Scientist: This bacterial histidine kinase offers a greasy patch between a helix and a sheet, with an exposed strand edge and arginines alongside. How does a binder cover the hydrocarbon while satisfying the polar groups?

The target sequence is: MSDRLDASVQSLAEAILASPADAILATDRRGLIFFWNEGATRIFGFTSEEASGASLDLIIPERLRHRHWMGWAQAIAKGQTRYGAGDVLAVPAMTRDRGQISVEFTIVLIRDVDREIVGVAATLRDVTARFEEMRRLKKSLLAHTMPGSGEEGAASDVHDRS

The starting 76-residue minibinder is: GEEPKVKKVELILEDDHIILRVEYSDGKTETFRFNAKGMSSEVWKYLIVFAVALQSGLSPALTAFIIKFLRRLSRR

Backbone model:
């Protein structure tokens, strides 16, 4: 049954799964976890046994859960989420010891034959240090544009953001 | 030339097949079909891993490497 290609696929998949920088998880359409890799355990602190069958609430700060599930329900109803999720802004996430971190994530949708969403796979990266650096840079850029423009927004590079 | 970047990756579950669909930045798509009837559940989990890795923005060399493996795997 196993052949050379199967072994090579397993080796590559295991190398990706062993990456210490990335968590990989997958859920059904209700957000119940059915896949949780070693990177997810390293970043969030929960074992795969603890995470399996649990809701994504496990890693969502309580204050943000309602907003998350409203967006989730809308995505399920529309049958799609954001395109090109590589530019997703950092969001807060909880760890086992209740410490908050900032994560970036990328999503792959799992669909049935009717193209209805039946699950979601994701990678997540701990970007806490980078997120704080970017916040500091944005604050610095806003300070440079405010003295020259009064109450108007930032210069042309930040019409809708600072 | 240079290969187009991966823009969007989806997994589609059919009764007898799992389909991995890749959309490239140039608008072209590539689909990989895998016969689920002869496939172990572990291989299904590896398809999830490859899909999320491709979506996450790998180097061109690693992306090409994974696509090559997917083409070989889907021939079965």

Colleague: All structures and binding changes here come from computed assessments of predicted interfaces, not from measurements. The binder's first strand pairs with the target's strand edge, while its two helices cover the patch. Each step makes replacements in the running best binder.

Scientist: Binder loop residue Glu14 touches target Val113, and Phe50 in the first helix meets target Val9, Leu12, Ala13 and Ile16. How would you describe the impact of p.Glu14Asn + p.Phe50Tyr on binding?

Colleague: Negative, the prediction says. Both keep those contacts, and Tyr50 adds hydrogen bonds to the backbone of target Val9 and Ala13. Burying a hydroxyl may cost more than those bonds repay, though this step cannot separate the replacements.

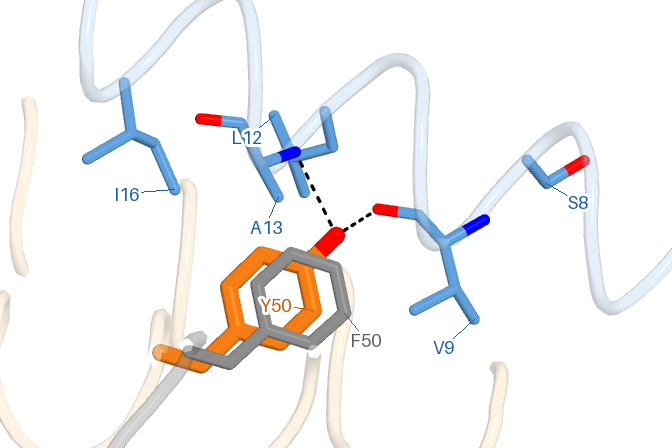
Binder p.Phe50Tyr beside target Val9, Leu12, Ala13 and Ile16, with the old side chain gray, the new orange and target residues blue. Dashes in these pictures mark polar contacts in a single prediction; the discussion ignores those that don't recur across predictions.

Scientist: After p.Phe50Tyr alone, against that same target helix, how well does this binder bind?

Colleague: Less well than before, as modelled. The same hydrogen bonds appear, so tyrosine suffices for a loss, probably because this nonpolar surface suits a plain ring.

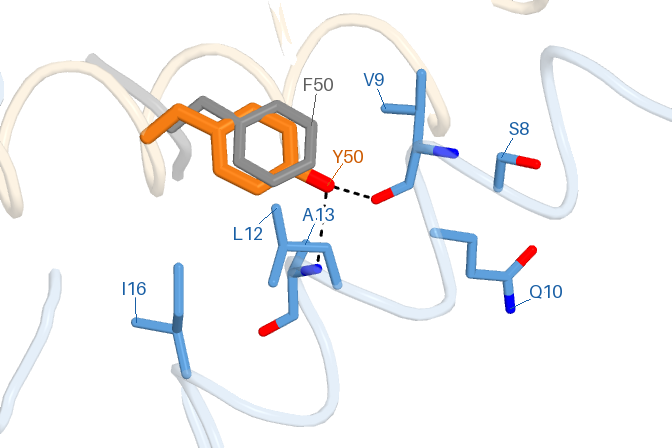
Binder p.Phe50Tyr with target Val9, Gln10, Leu12, Ala13 and Ile16.

Scientist: Binder strand residue Glu10 forms salt bridges with target Arg111 and Arg115. Val52, in the first helix, nestles against target Ile24, Val108, Ala121 and Ala122. Would p.Glu10Leu + p.Val52Trp make binding worse or better?

Colleague: Far worse, by prediction, and no reliable pose emerges. Leucine cannot form salt bridges and tryptophan may be too bulky for that pocket, but their shares are unknown.

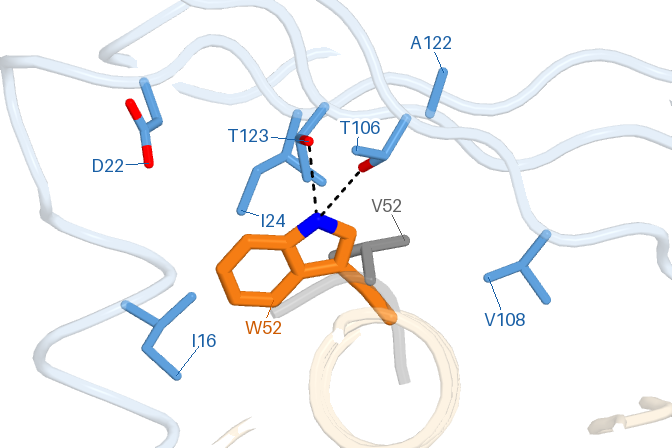
Binder p.Val52Trp with target Ile24, Val108, Ala122 and Thr123.

Scientist: Thr63, in the binder's second helix, has no consistent target contact. Does p.Thr63Arg retain, exceed or fall short of the running best's binding?

Colleague: It is predicted to retain it. Arginine finds no lasting partner either, which probably explains the indifference. The starting design stays.

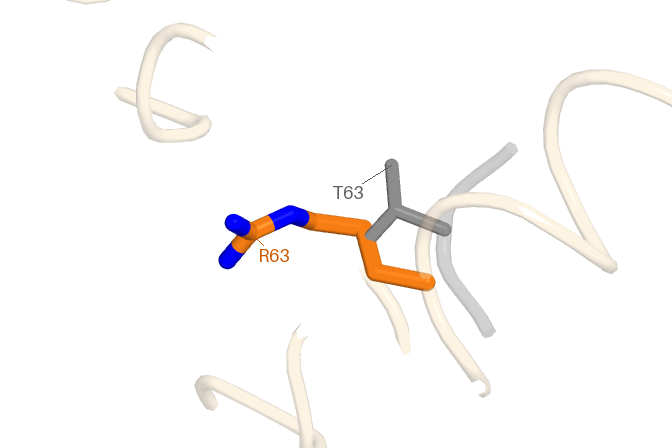
Binder p.Thr63Arg, with no target residue close enough to draw.

Scientist: On the binder's strand, Leu11 rests on target Val108 and Ile110 and pairs with the backbone of Leu109 and Arg111. Binder Ile12 grazes target Arg111, Asp112 and Arg115. Which way does binding move with p.Leu11Phe + p.Ile12Val?

Colleague: Downward, in the model. Binder Val12 contacts target Arg111, while Phe11 keeps the backbone pairing but loses target Val108. A flat ring may fit here less well than leucine, although valine could contribute.

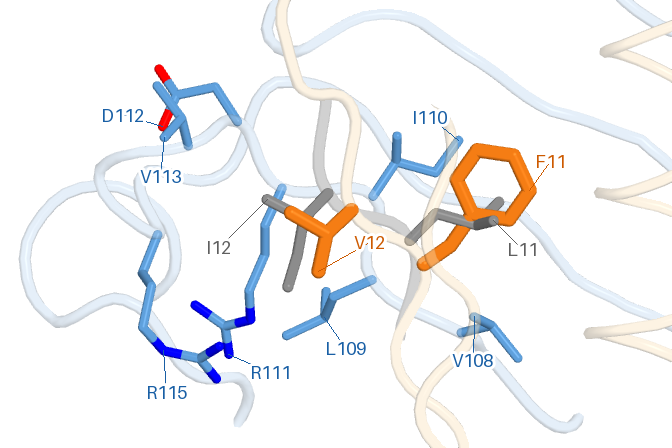
Binder p.Leu11Phe + p.Ile12Val with target Val108, Ile110 and Arg111.

Scientist: Binder Lys8, on that strand, lies near the positive charge of target Arg111. What is the impact of p.Lys8Asn?

Colleague: Positive for predicted binding, so it is carried forward. Asn8 only brushes target Ala85, suggesting that the gain comes from relieving repulsion. Elsewhere, binder Gln55 gains a hydrogen bond to the backbone of target Ile107, while binder Leu13 loses its backbone bond to target Val113.

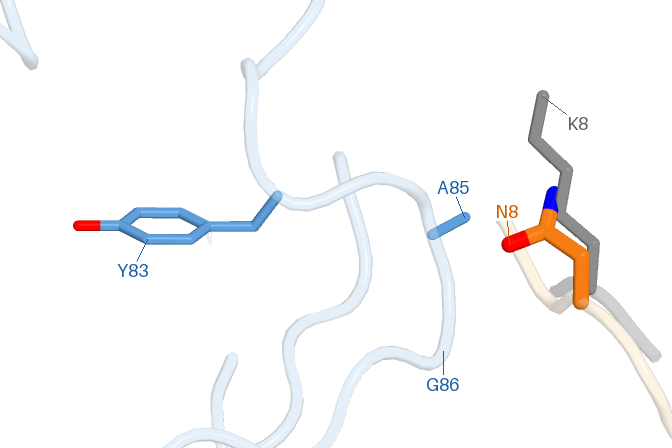
Binder p.Lys8Asn with target Tyr83, Ala85 and Gly86.

Scientist: Binder Leu11 still covers target Val108 and Ile110, with Ile12 skimming the target's Arg111 region. After p.Leu11Tyr + p.Ile12Gln, how well does it bind?

Colleague: Less well than the running best is the expectation. Gln12 hydrogen-bonds to target Arg115 and the Asp112 backbone, but Tyr11 loses target Val108 and the pairing with Leu109. The new polar contacts apparently cannot offset a poorer strand fit.

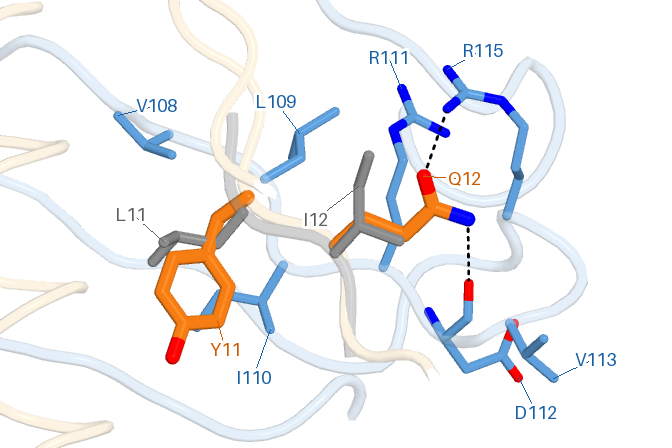
Binder p.Leu11Tyr + p.Ile12Gln with target Val108, Leu109, Asp112 and Arg115.

Scientist: Tyr46, in the binder's first helix, lies against target Val9, Gln10 and Ala13. Would p.Tyr46Trp make binding worse or better?

Colleague: Neither, as computed, so tyrosine stays. Tryptophan keeps target Gln10 and Ala13 but loses Val9, and its larger ring seems to offer no advantage.

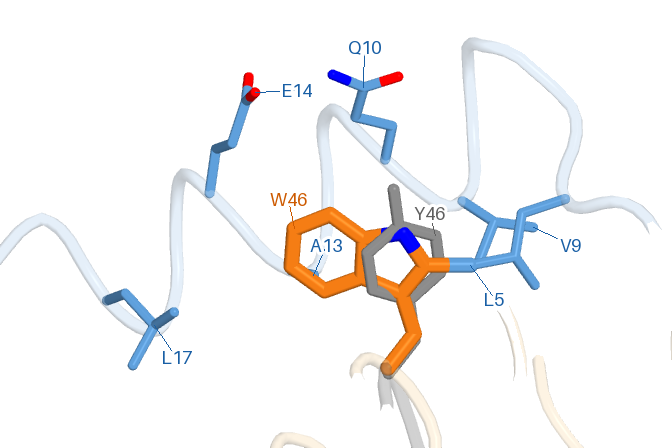
Binder p.Tyr46Trp with target Val9, Gln10 and Ala13.

Scientist: Binder Val52 sits among target Ile24, Val108 and Ala121 through Thr123. Phe69, in the second helix, covers target Ser8, Val9 and Leu12. How does p.Val52Ile + p.Phe69Tyr compare with the running best?

Colleague: Its predicted binding falls far short. Ile52 loses target Ile24 and Val108, while Tyr69 leaves target Ser8 and Leu12 and hydrogen-bonds to Asp6. Extra bulk in the pocket, a hydroxyl redirecting the ring, or both could be responsible.

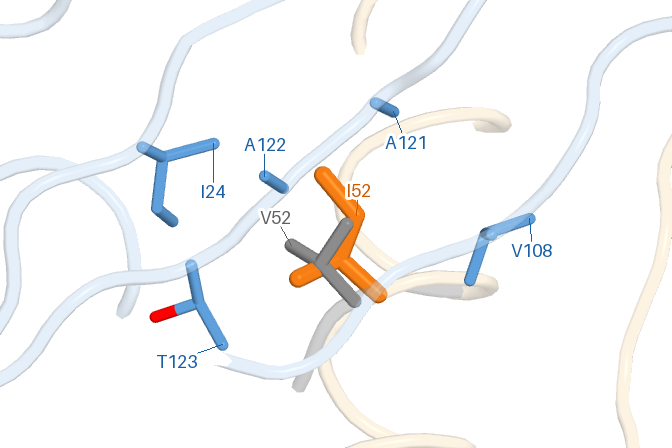
Binder p.Val52Ile with target Ile24, Val108, Ala121, Ala122 and Thr123.

Scientist: Ser56, in the binder's first helix, lightly touches target Thr106 and Thr123, and Phe65 in the second leans on target Leu12. Which way does p.Ser56Ala + p.Phe65Glu move binding?

Colleague: Upward, by prediction, and both join the running best. Ala56 just grazes target Thr106, and Glu65 scarcely reaches target Leu12, so these contacts do not explain the gain. Alanine's preference for helices might help, but neither replacement is isolated.

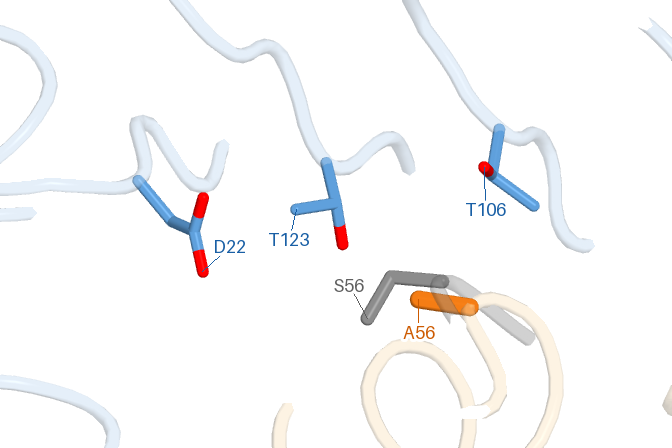
Binder p.Ser56Ala with target Asp22, Thr106 and Thr123.

Scientist: Ile48, in the binder's first helix, presses against target Phe34. How would you describe the impact of p.Ile48Val?

Colleague: Strongly negative, in the model. Valine loses that contact and only skims target Ile24 and Ala121. Isoleucine's extra carbon seems necessary to reach the aromatic ring.

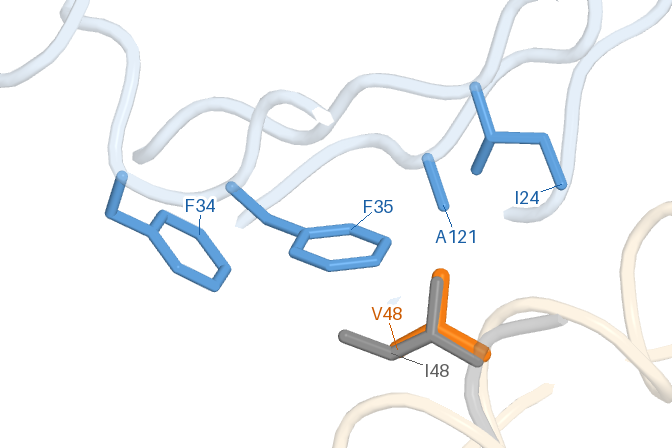
Binder p.Ile48Val with target Ile24, Phe34, Phe35 and Ala121.

Scientist: Leu73, in the binder's second helix, touches target Val9. After p.Leu73Tyr, how well does it bind?

Colleague: About as well as before, as predicted, so leucine stays. Tyrosine meets target Leu5 instead, plausibly trading one nonpolar contact for a comparable one.

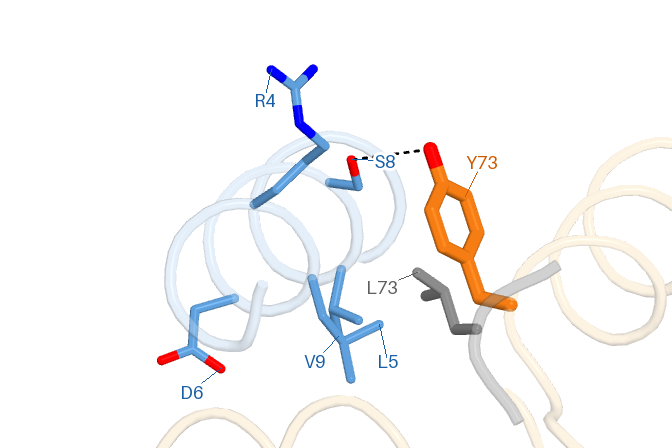
Binder p.Leu73Tyr with target Leu5, Ser8 and Val9.

Scientist: In the binder's first helix, Ser41 has no regular target partner. Tyr46 now touches target Leu5, Gln10, Ala13 and Glu14, hydrogen-bonding to the last. Would p.Ser41Arg + p.Tyr46Ile be worse or better?

Colleague: Neither, for computed binding, and the pair is not kept. Arg41 stays unengaged, while Ile46 retains target Leu5 and Ala13. The ring and its hydrogen bond appear dispensable.

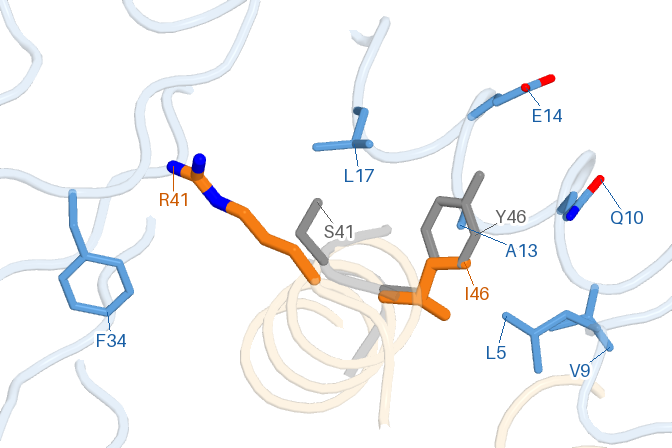
Binder p.Ser41Arg + p.Tyr46Ile with target Leu5, Gln10, Ala13 and Glu14.

Scientist: The binder's own Val9, on its first strand, contacts target Val108. Does p.Val9Ile retain, exceed or fall short of the running best's binding?

Colleague: It is predicted to fall far short. Isoleucine still touches target Val108, and binder Tyr46 loses its hydrogen bond to target Glu14. That hardly explains so large a drop; crowding is only a guess.

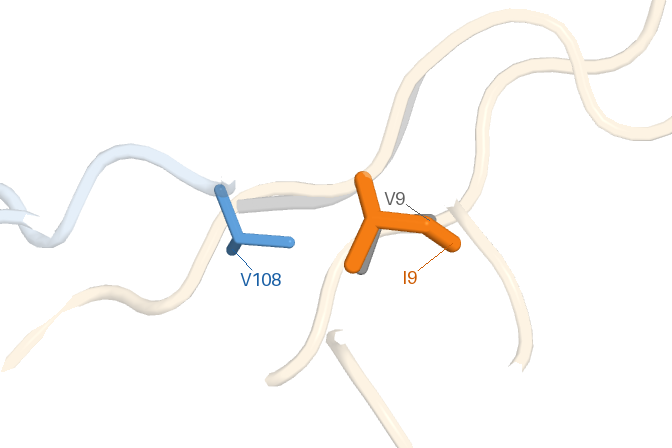
Binder p.Val9Ile with target Val108.

Scientist: Ala53, in the binder's first helix, meets target Ile16, and binder Phe69 covers target Ser8, Val9 and Leu12. In which direction does p.Ala53Asn + p.Phe69Met shift binding?

Colleague: No change is predicted, so neither is kept. Asn53 makes only glancing contact with target Ile16, Asp22 and Ile24. Met69 preserves the ring's partners, suggesting that a flexible nonpolar chain can serve there.

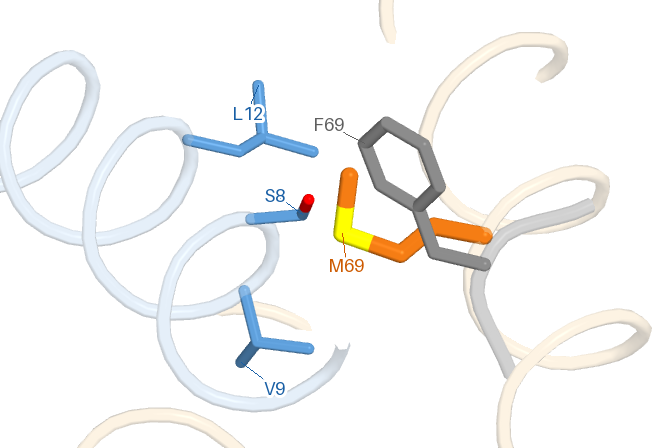
Binder p.Phe69Met with target Ser8, Val9 and Leu12.

Scientist: Arg75, in the binder's tail, has no persistent contact with the target. What is the impact of p.Arg75Asn?

Colleague: Negligible, as modelled, and arginine stays. Asparagine is equally unattached, so this charge probably matters little.

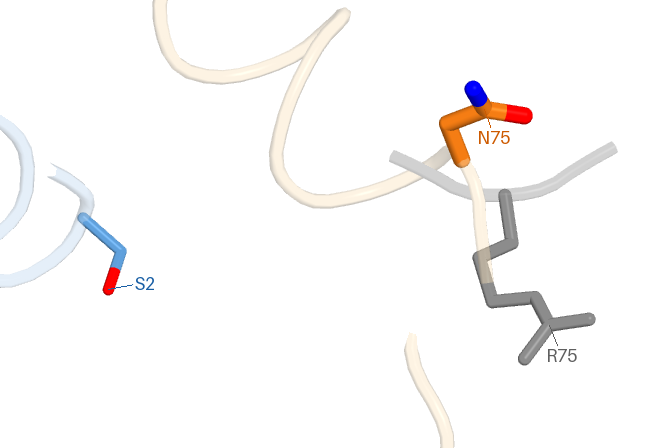
Binder p.Arg75Asn with target Ser2.

Scientist: Val43, in the binder's first helix, now rests on target Leu5. After p.Val43Asn, how well does it bind?

Colleague: About as well, the prediction suggests, and valine stays. That contact disappears, as does binder Trp44's with target Ile110, so both seem to contribute little.

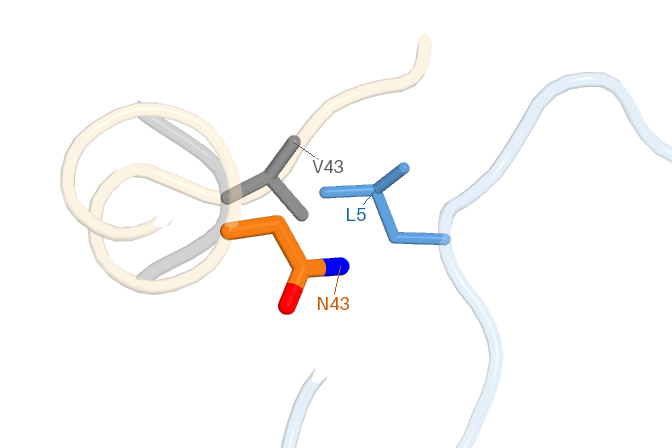
Binder p.Val43Asn with target Leu5.

Scientist: Binder Glu10 pairs with target Arg111 and Arg115, while binder Leu11 holds the target strand from Val108 to Arg111. Would p.Glu10Arg + p.Leu11Asn make binding worse or better?

Colleague: Far worse, by prediction. The pose shifts, the salt bridges vanish, and Asn11 hardly reaches the strand. Binder Val9 and Leu13 also lose their hold on it. Charge repulsion and lost hydrophobic packing probably undo the pairing, in unknown proportions.

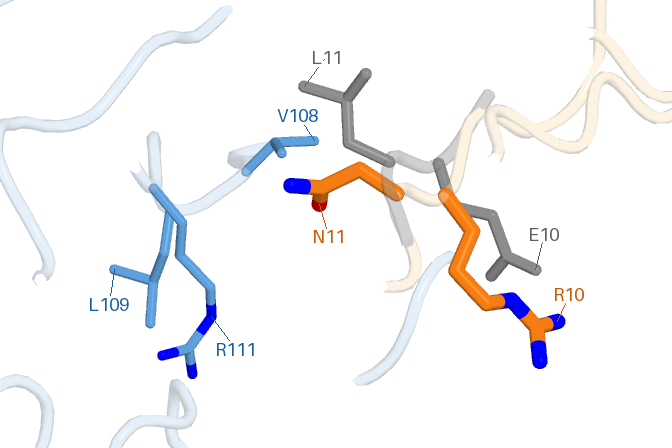
Binder p.Glu10Arg + p.Leu11Asn with target Val108, Leu109 and Arg111, the old binder laid onto the new pose.

Scientist: Binder Glu14 touches target Val113, and binder Arg75 remains free of the target. Does p.Glu14Gln + p.Arg75Leu retain, exceed or fall short of the running best's binding?

Colleague: It retains it, as computed, and is not adopted. Gln14 keeps the contact and Leu75 finds no steady partner, so neither charge appears important.

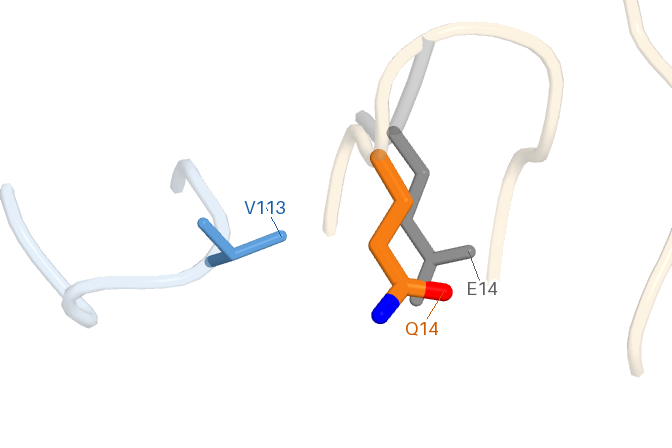
Binder p.Glu14Gln with target Val113.

Scientist: Which design is best overall?

Colleague: The one carrying p.Lys8Asn + p.Ser56Ala + p.Phe65Glu, predicted to bind far better than the start.

Its sequence is: GEEPKVKNVELILEDDHIILRVEYSDGKTETFRFNAKGMSSEVWKYLIVFAVALQAGLSPALTAEIIKFLRRLSRR

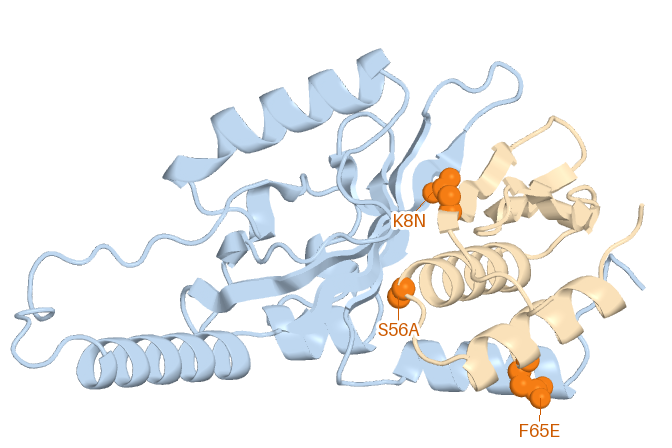
The final complex, with the target pale blue, the binder pale orange and side chains that differ from the start as orange spheres.

Scientist: What does this target want from a binder?

Colleague: The predictions favor a binder strand paired with the target's edge, with valine at 9 and leucine at 11 against target Val108. Near the target arginines, they favor glutamate at binder position 10 and neutral asparagine over lysine at 8.

On the binder's helices, they favor closely fitted nonpolar side chains: Ile48 reaching target Phe34, Phe50 against the target helix, Val52 in the sheet pocket, and phenylalanine or methionine at 69. Binder Ala56 and Glu65 are supported only together, and the evidence at 10, 11, 52 and 69 also comes from paired replacements. Binder positions 41, 43, 46, 63, 73 and 75 appear more forgiving.

The predictions argue against enlarging binder residues 9 or 52, shortening 48, adding a hydroxyl at 50, or making 11 aromatic or polar. At this site, they favor preserving snug hydrophobic packing over adding hydrogen bonds.